# A nanobody against a Trm112p-like protein

The surface this nanobody covers on the Trm112p-like protein from an unclassified Phytomonas is built from helices and neighbouring loops, with exposed hydrophobic side chains among charged ones. All structures and binding effects here are computed, not measured.

Target sequence: MRLLTHNFIACLRCEAFPLEINASEVKIIPLEFDTEFTRCMLARIEWSYFLKAYQALQAKHDIVHSGNECGSFSFPESLEAADLSDDSELLHALHYAMNMVDVKSGVLRCSACETTYEINDFIPNFVLEGGK

Starting nanobody: EVQLVESGGGLVQAGGSLRLSCAASGSSYIILAMGWYRQAPGKQRVVVASIMRAGRAKYSNSVKGRFTISRDNAKNTVYLQMNSLKPEDTAVYYCWLFTINDSEYWGQGTQVTVSS

Structure prediction before any mutation:
Amino acid sequence: MRLLTHNFIACLRCEAFPLEINASEVKIIPLEFDTEFTRCMLARIEWSYFLKAYQALQAKHDIVHSGNECGSFSFPESLEAADLSDDSELLHALHYAMNMVDVKSGVLRCSACETTYEINDFIPNFVLEGGK
Amino acid sequence: EVQLVESGGGLVQAGGSLRLSCAASGSSYIILAMGWYRQAPGKQRVVVASIMRAGRAKYSNSVKGRFTISRDNAKNTVYLQMNSLKPEDTAVYYCWLFTINDSEYWGQGTQVTVSS
Repeated sequence: MRLLTHNFIACLRCEAFPLEINASEVKIIPLEFDTEFTRCMLARIEWSYFLKAYQALQAKHDIVHSGNECGSFSFPESLEAADLSDDSELLHALHYAMNMVDVKSGVLRCSACETTYEINDFIPNFVLEGGK
Repeated sequence: EVQLVESGGGLVQAGGSLRLSCAASGSSYIILAMGWYRQAPGKQRVVVASIMRAGRAKYSNSVKGRFTISRDNAKNTVYLQMNSLKPEDTAVYYCWLFTINDSEYWGQGTQVTVSS
């Protein structure tokens, strides 16, 4: 699960957002830099929730910091006046954090209803137990 | 194969309203987000509005308070209610979706023309 994707996921049972990520394995997956995609997706995510999730992964998984030169970039709390030009260091770091940081294994947990969703081989499982 | 079918575009007078619809079919994956982009003549394609499966919507500043996005998850259909239309809203409007396997898909576009 790319970290970008997490920011589009609400609980299927109670619709609470965001879900807590308990990652057991994180990978850095190389992707070609796409400035238009990155800027467009940035307009759709909840920045505060994205930043909090990214910082939690950085704290627990050394590969997030050391897996790419962008891993040490410090994001601002607000992007309102940010430079998002094609060659900006910020936009490159956003591409890294959003698109290249990928949760291979772990659990998504709803803090409201405590429903869990396993992440296996980068894909979150949204089949609810009981098939209802 | 994922297919997107857009409808509801056309010609309308300034101050008028239009409702766009887009139905998605053929997706084997959960559709996390749906939305609308627009491209005015000679300009880049820009986001108008998007909506999550859970109903959280986001709008560009230029359409806030005038446009309303909604979706029907059972039909995999997204709607854009466009009120208080201005000549500046004239564009081709593209339906968009994003899946849990990180794929995005685009519609063919529908023309919206707002006359003064």

Numbering runs sequentially along each chain, without an antibody scheme.

## CDR1 and its neighbours around the target's Phe8

The first variant changes the binder's leucine 32 to tyrosine, phenylalanine 98 to asparagine and isoleucine 100 to methionine. On the target, Leu32 touches Phe8 and Ile9, Phe98 touches Phe8 and Met41, and Ile100 touches Pro124 and Phe126. Predicted affinity falls far below the starting design's. No reliable pose emerges, so the mutations cannot be judged individually.

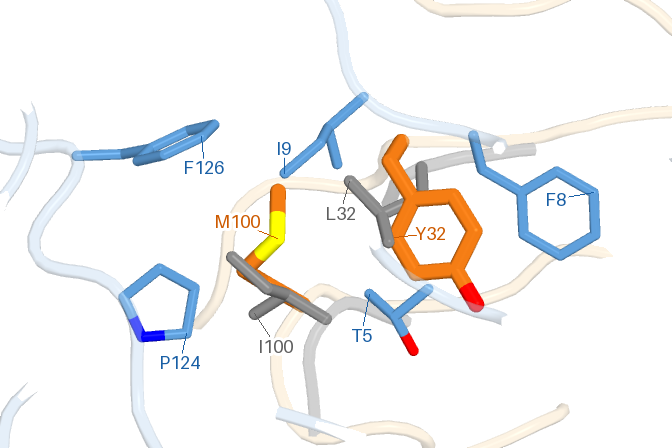
Leucine 32 to tyrosine and isoleucine 100 to methionine near the target's Phe8, Ile9 and Phe126, with old side chains gray, new ones orange and target residues blue. Here and below, any dashes link polar atoms that lie close in one sampled model; the text follows the consensus of the predictions, so the two can differ.

Alanine 33 to phenylalanine enlarges a binder residue resting on the target's Phe8. The predicted verdict is an impaired binder. The ring meets the target's Arg44 instead, suggesting it fits poorly beside Phe8.

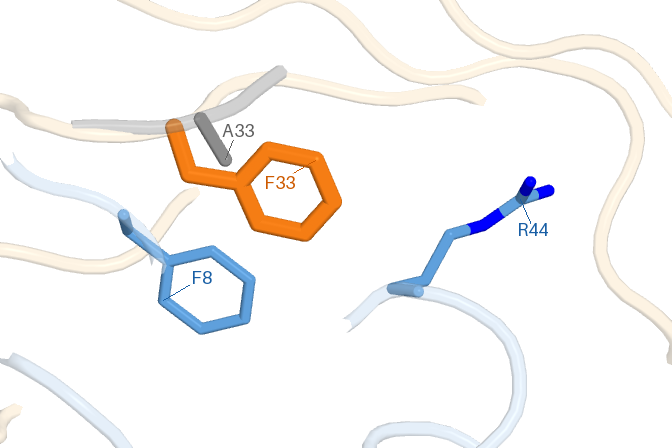
Alanine 33 to phenylalanine, with the target's Phe8 and Arg44.

Leucine 32 to phenylalanine replaces the binder's contact with the target's Phe8 and Ile9. The modelled complex seems more loosely bound. Phe32 keeps both partners and adds Leu12 and Phe126, but the binder's Met52 loses the target's Phe17. The extra bulk may disturb neighbouring packing.

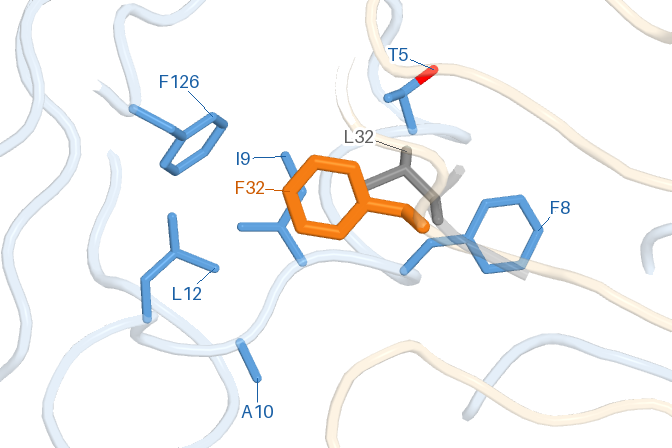
Leucine 32 to phenylalanine, with the target's Phe8, Ile9, Leu12 and Phe126.

## CDR2 and the target's Phe17 and Glu46

This variant combines the binder's leucine 32 to histidine, methionine 52 to glutamine and lysine 58 to glutamate. Leu32 lies against the target's Phe8 and Ile9, and Met52 against Phe8 and Phe17. Lys58 touches Arg44, hydrogen-bonds to Ile45's backbone and forms a salt bridge with Glu46.

Per the model, recognition is probably severely impaired. There is no dependable pose to inspect, though a glutamate facing Glu46 is a plausible contributor.

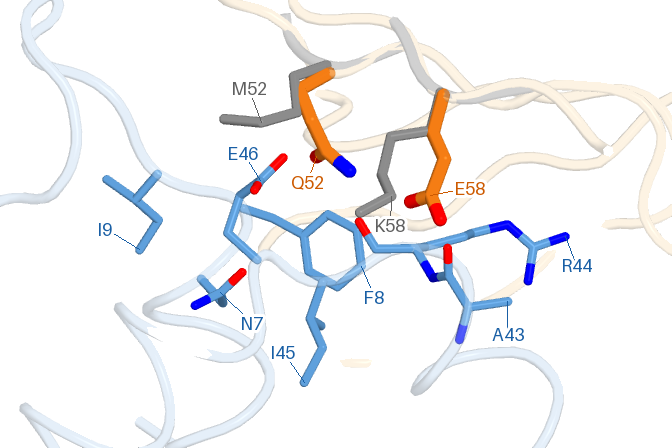
Methionine 52 to glutamine and lysine 58 to glutamate, laid onto the earlier pose, with the target's Phe8, Arg44, Ile45 and Glu46.

Methionine 52 to serine shortens the binder side chain spanning the target's Phe8 and Phe17. The nanobody is predicted to bind more weakly. Ser52 makes no lasting contact, and the binder's Arg56 loses its salt bridge to the target's Glu46. Serine is probably too short here.

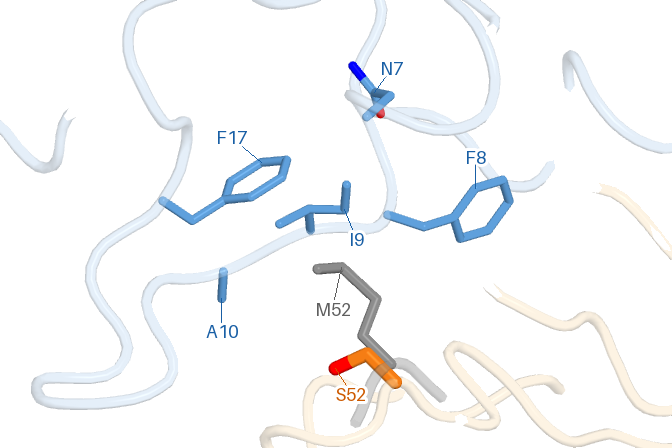
Methionine 52 to serine, with the target's Asn7, Phe8 and Phe17.

## CDR3 and the target's N-terminus

Phenylalanine 98 to tyrosine adds a hydroxyl to the binder ring touching the target's Phe8 and Met41. This variant is predicted to bind more strongly and becomes the best design so far. Tyr98 keeps Phe8 and trades Met41 for packing and a hydrogen bond with Thr5, while the binder's Asp102 gains the target's Met1. Satisfying a polar group while retaining aromatic packing likely explains the gain.

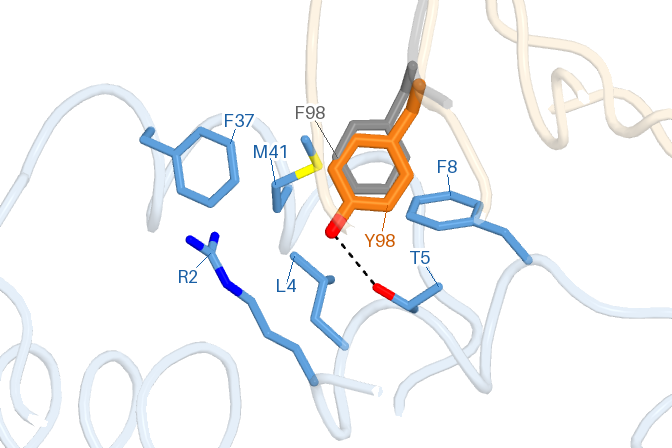
Phenylalanine 98 to tyrosine, with the target's Thr5, Phe8 and Met41.

Tyrosine 98 to methionine replaces that new binder residue, which contacts the target's Thr5 and Phe8. Computed affinity decreases relative to the best design so far. Met98 holds only Phe8, and a salt bridge from the binder's Asp102 to the target's Arg2 apparently cannot make up for losing Thr5.

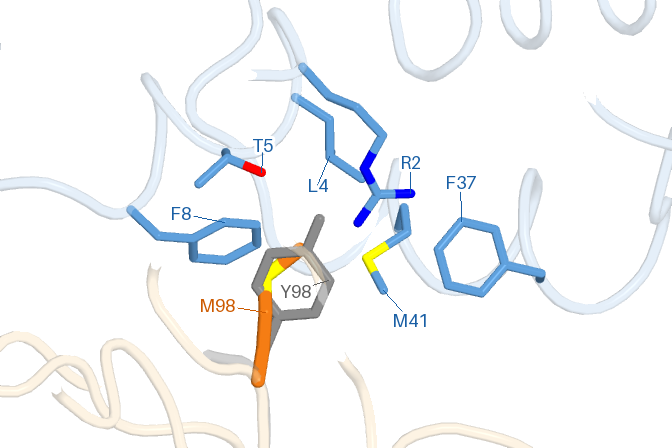
Tyrosine 98 to methionine, with the target's Arg2, Thr5 and Phe8.

The next variant changes the binder's alanine 33 to glutamine, lysine 58 to methionine and aspartate 102 to proline. Ala33 touches the target's Phe8, and Lys58 engages Arg44, Ile45 and Glu46. Asp102 touches Met1 and hydrogen-bonds to Thr5 and Arg2's backbone, though it sits near the target's own, like-charged Asp102.

The prediction is an impaired binder. Gln33 keeps Phe8, but Met58 only grazes Arg44 and Pro102 retains just packing against Arg2. Losing polar anchors at both sites may be the cost.

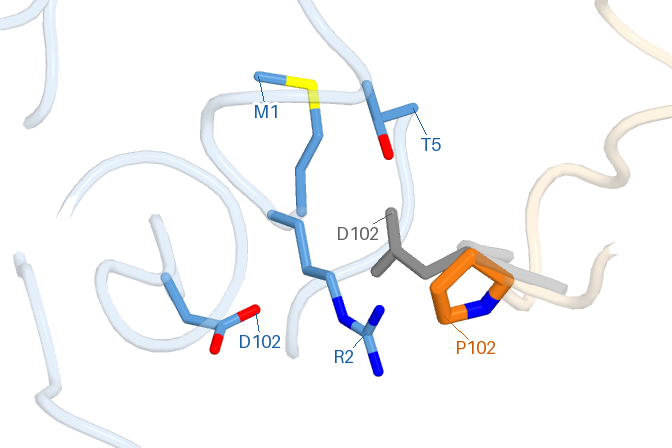
Aspartate 102 to proline, with the target's Met1, Arg2, Thr5 and Asp102.

## CDR2 and the target's backbone

Alanine 54 to asparagine alters a binder residue touching the target's Glu15. The modelled complex seems more tightly bound, so Asn54 joins Tyr98 in the best design so far. It adds packing against the target's Ala10 and a hydrogen bond to Glu15's backbone, which an amide can offer and a methyl group cannot. That is the likely benefit.

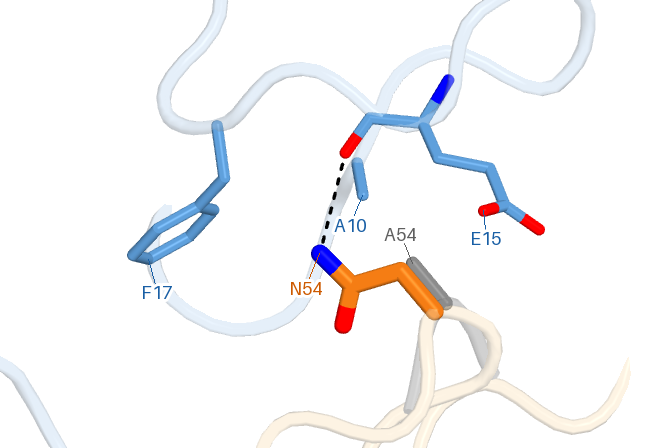
Alanine 54 to asparagine, with the target's Ala10, Glu15 and Phe17.

Next come the binder's alanine 33 to isoleucine, methionine 52 to arginine and arginine 53 to tyrosine. Ala33 touches the target's Phe8, Met52 touches Phe8 and Phe17, and Arg53 brushes Leu12 and Leu128. Per the model, the combination probably impairs recognition.

Ile33 contacts Phe8 and Arg44, and Tyr53 rests on Leu12. Arg52 keeps Phe8 and hydrogen-bonds to Asn7 and the backbones of Asn7 and Arg44. However, the binder's Arg52 and Arg56 both lack contact with Phe17, and its Asn54 loses the Glu15 bond, which may outweigh the gains.

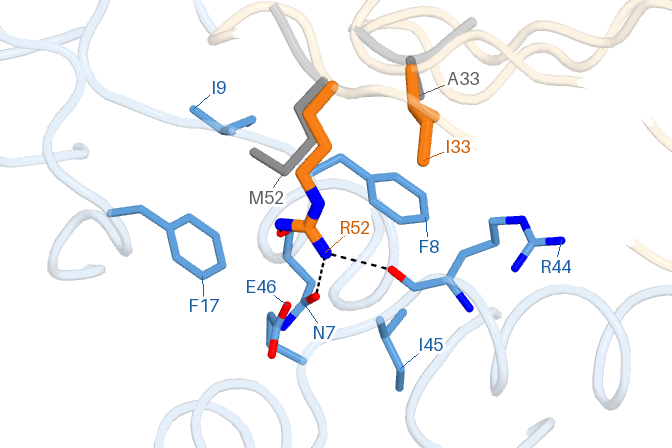
Alanine 33 to isoleucine and methionine 52 to arginine, with the target's Asn7, Phe8, Phe17 and Arg44.

Another variant changes the binder's tyrosine 29 to arginine, leucine 32 to phenylalanine and methionine 52 to tyrosine. These touch, respectively, the target's Ile123, its Phe8 and Ile9, and its Phe8 and Phe17. The nanobody is predicted to bind far more weakly.

Arg29 finds no stable partner, Phe32 spreads onto Thr5 and Phe126, and Tyr52 bonds to Arg44's backbone but loses Phe17. Phe32 is already unfavourable alone, and the lost packing may compound that.

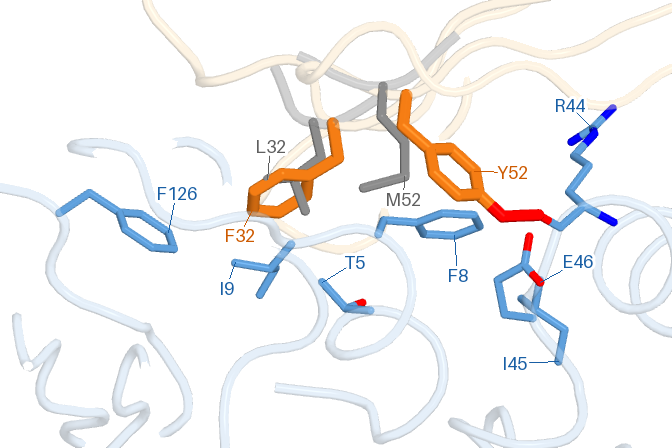
Leucine 32 to phenylalanine and methionine 52 to tyrosine, with the target's Phe8, Ile9, Arg44 and Phe126.

## The CDR loops across the hydrophobic face

Serine 50 to aspartate, asparagine 101 to phenylalanine and aspartate 102 to tryptophan come together. The binder's Ser50 touches the target's Arg44, Asn101 grazes Ile123, and Asp102 engages Met1, Arg2 and Thr5. This variant is expected to bind much less strongly.

Asp50 forms a salt bridge with Arg44, Phe101 meets Ile123, and Trp102 reaches Leu4, Phe8, Phe37 and Met41. But the pose moves, and the binder's Leu32 and Ala33 both leave Phe8. The new contacts seem to come at the expense of the central fit.

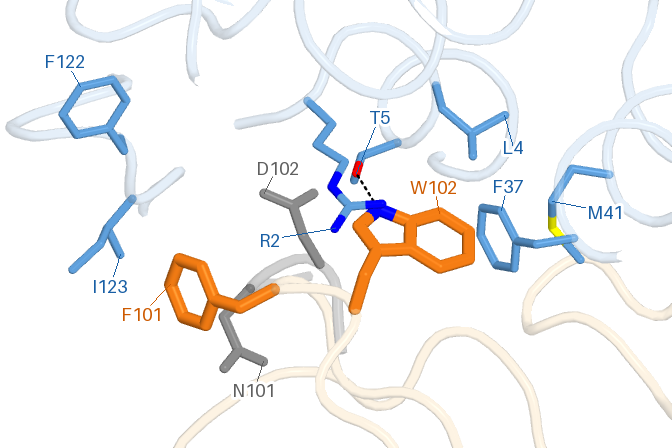
Asparagine 101 to phenylalanine and aspartate 102 to tryptophan, with the target's Leu4, Phe37, Met41 and Ile123.

The following variant changes the binder's tryptophan 96 to tyrosine, tyrosine 98 to arginine and isoleucine 100 to leucine. Trp96 touches the target's Met41, Tyr98 holds Thr5 and Phe8, and Ile100 covers Pro124 and Phe126. Predicted affinity roughly matches the best design so far, which stays unchanged.

Tyr96 hydrogen-bonds to Arg44, Arg98 preserves Phe8 packing and the Thr5 bond, and Leu100 keeps the same partners. The new bond may offset Arg98's closeness to the target's positive Arg2 and the loss of the binder's Lys58 salt bridge.

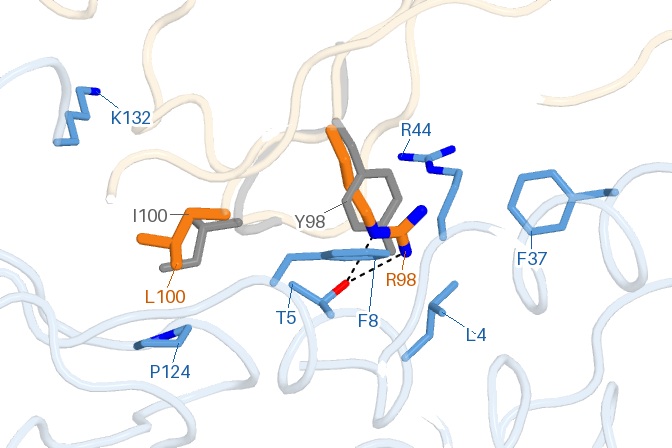
Tyrosine 98 to arginine and isoleucine 100 to leucine, with the target's Thr5, Phe8 and Pro124.

Isoleucine 30 to leucine now accompanies alanine 33 to isoleucine and methionine 52 to arginine. The binder's Ile30 touches the target's Phe126, Ala33 touches Phe8, and Met52 touches Phe8 and Phe17. The predicted verdict is an improved binder, and all three mutations are carried forward.

Leu30 adds Leu12, Ile33 stays on Phe8, and Arg52 hydrogen-bonds to Asn7 and the Asn7 and Arg44 backbones, this time keeping Phe17 as well as Phe8. The binder's Asn54 again loses its Glu15 bond. Since Ile33 and Arg52 also appear in a weaker-predicted variant, the difference lies in having Leu30, keeping Arg53, or both.

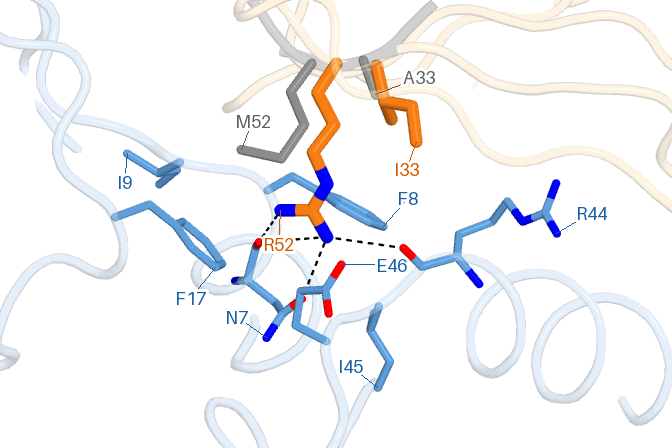
Alanine 33 to isoleucine and methionine 52 to arginine, with the target's Asn7, Phe8, Phe17 and Arg44.

Tryptophan 96 to tyrosine, alone this time, shrinks the binder ring lying on the target's Met41. The modelled complex seems more loosely bound. Tyr96 barely reaches Met41 or Arg44 and lacks the hydrogen bond it makes in the earlier combination, while the binder's Lys58 loses Glu46. Tyrosine may fill this space poorly without supporting changes.

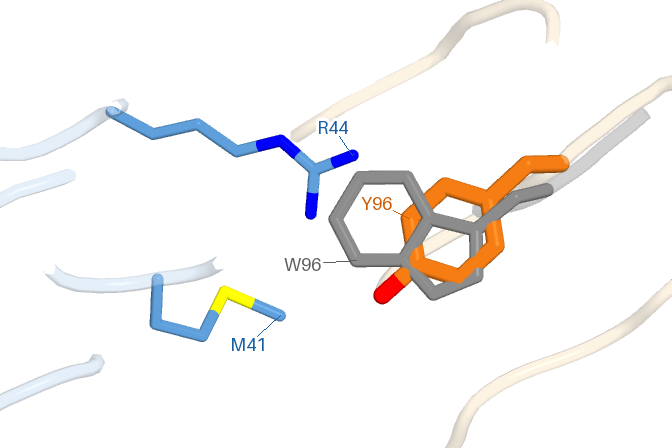
Tryptophan 96 to tyrosine, with the target's Met41 and Arg44.

## The whole interface

The best design overall carries Leu30, Ile33, Arg52, Asn54 and Tyr98. It is predicted to bind far better than the starting nanobody, with a confidently modelled interface.

Final nanobody: EVQLVESGGGLVQAGGSLRLSCAASGSSYLILIMGWYRQAPGKQRVVVASIRRNGRAKYSNSVKGRFTISRDNAKNTVYLQMNSLKPEDTAVYYCWLYTINDSEYWGQGTQVTVSS

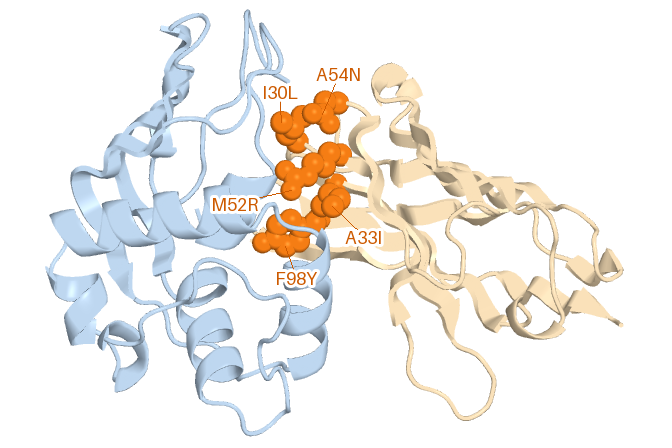
The final complex, with the target pale blue, the binder pale orange and side chains that differ from the start as orange spheres.

The predictions favour a binder that surrounds the target's Phe8. That means leucine at binder position 32, a modest aliphatic residue at 33, and a long side chain at 52 that also reaches Phe17. Position 98 does best with tyrosine, which both covers Phe8 and hydrogen-bonds to Thr5.

Around this centre, they favour aliphatic residues at 30 and 100 against the target's Phe126, and tryptophan at 96 against Met41. The binder's Arg56 and Lys58 supply positive charge for Glu46, and its Asp102 anchors to Arg2 and Thr5. Asparagine at 54 helps when introduced, though its backbone bond does not persist.

They disfavour phenylalanine at 32 or 33, serine at 52, and combinations that remove Lys58 or shift the pose away from Phe8.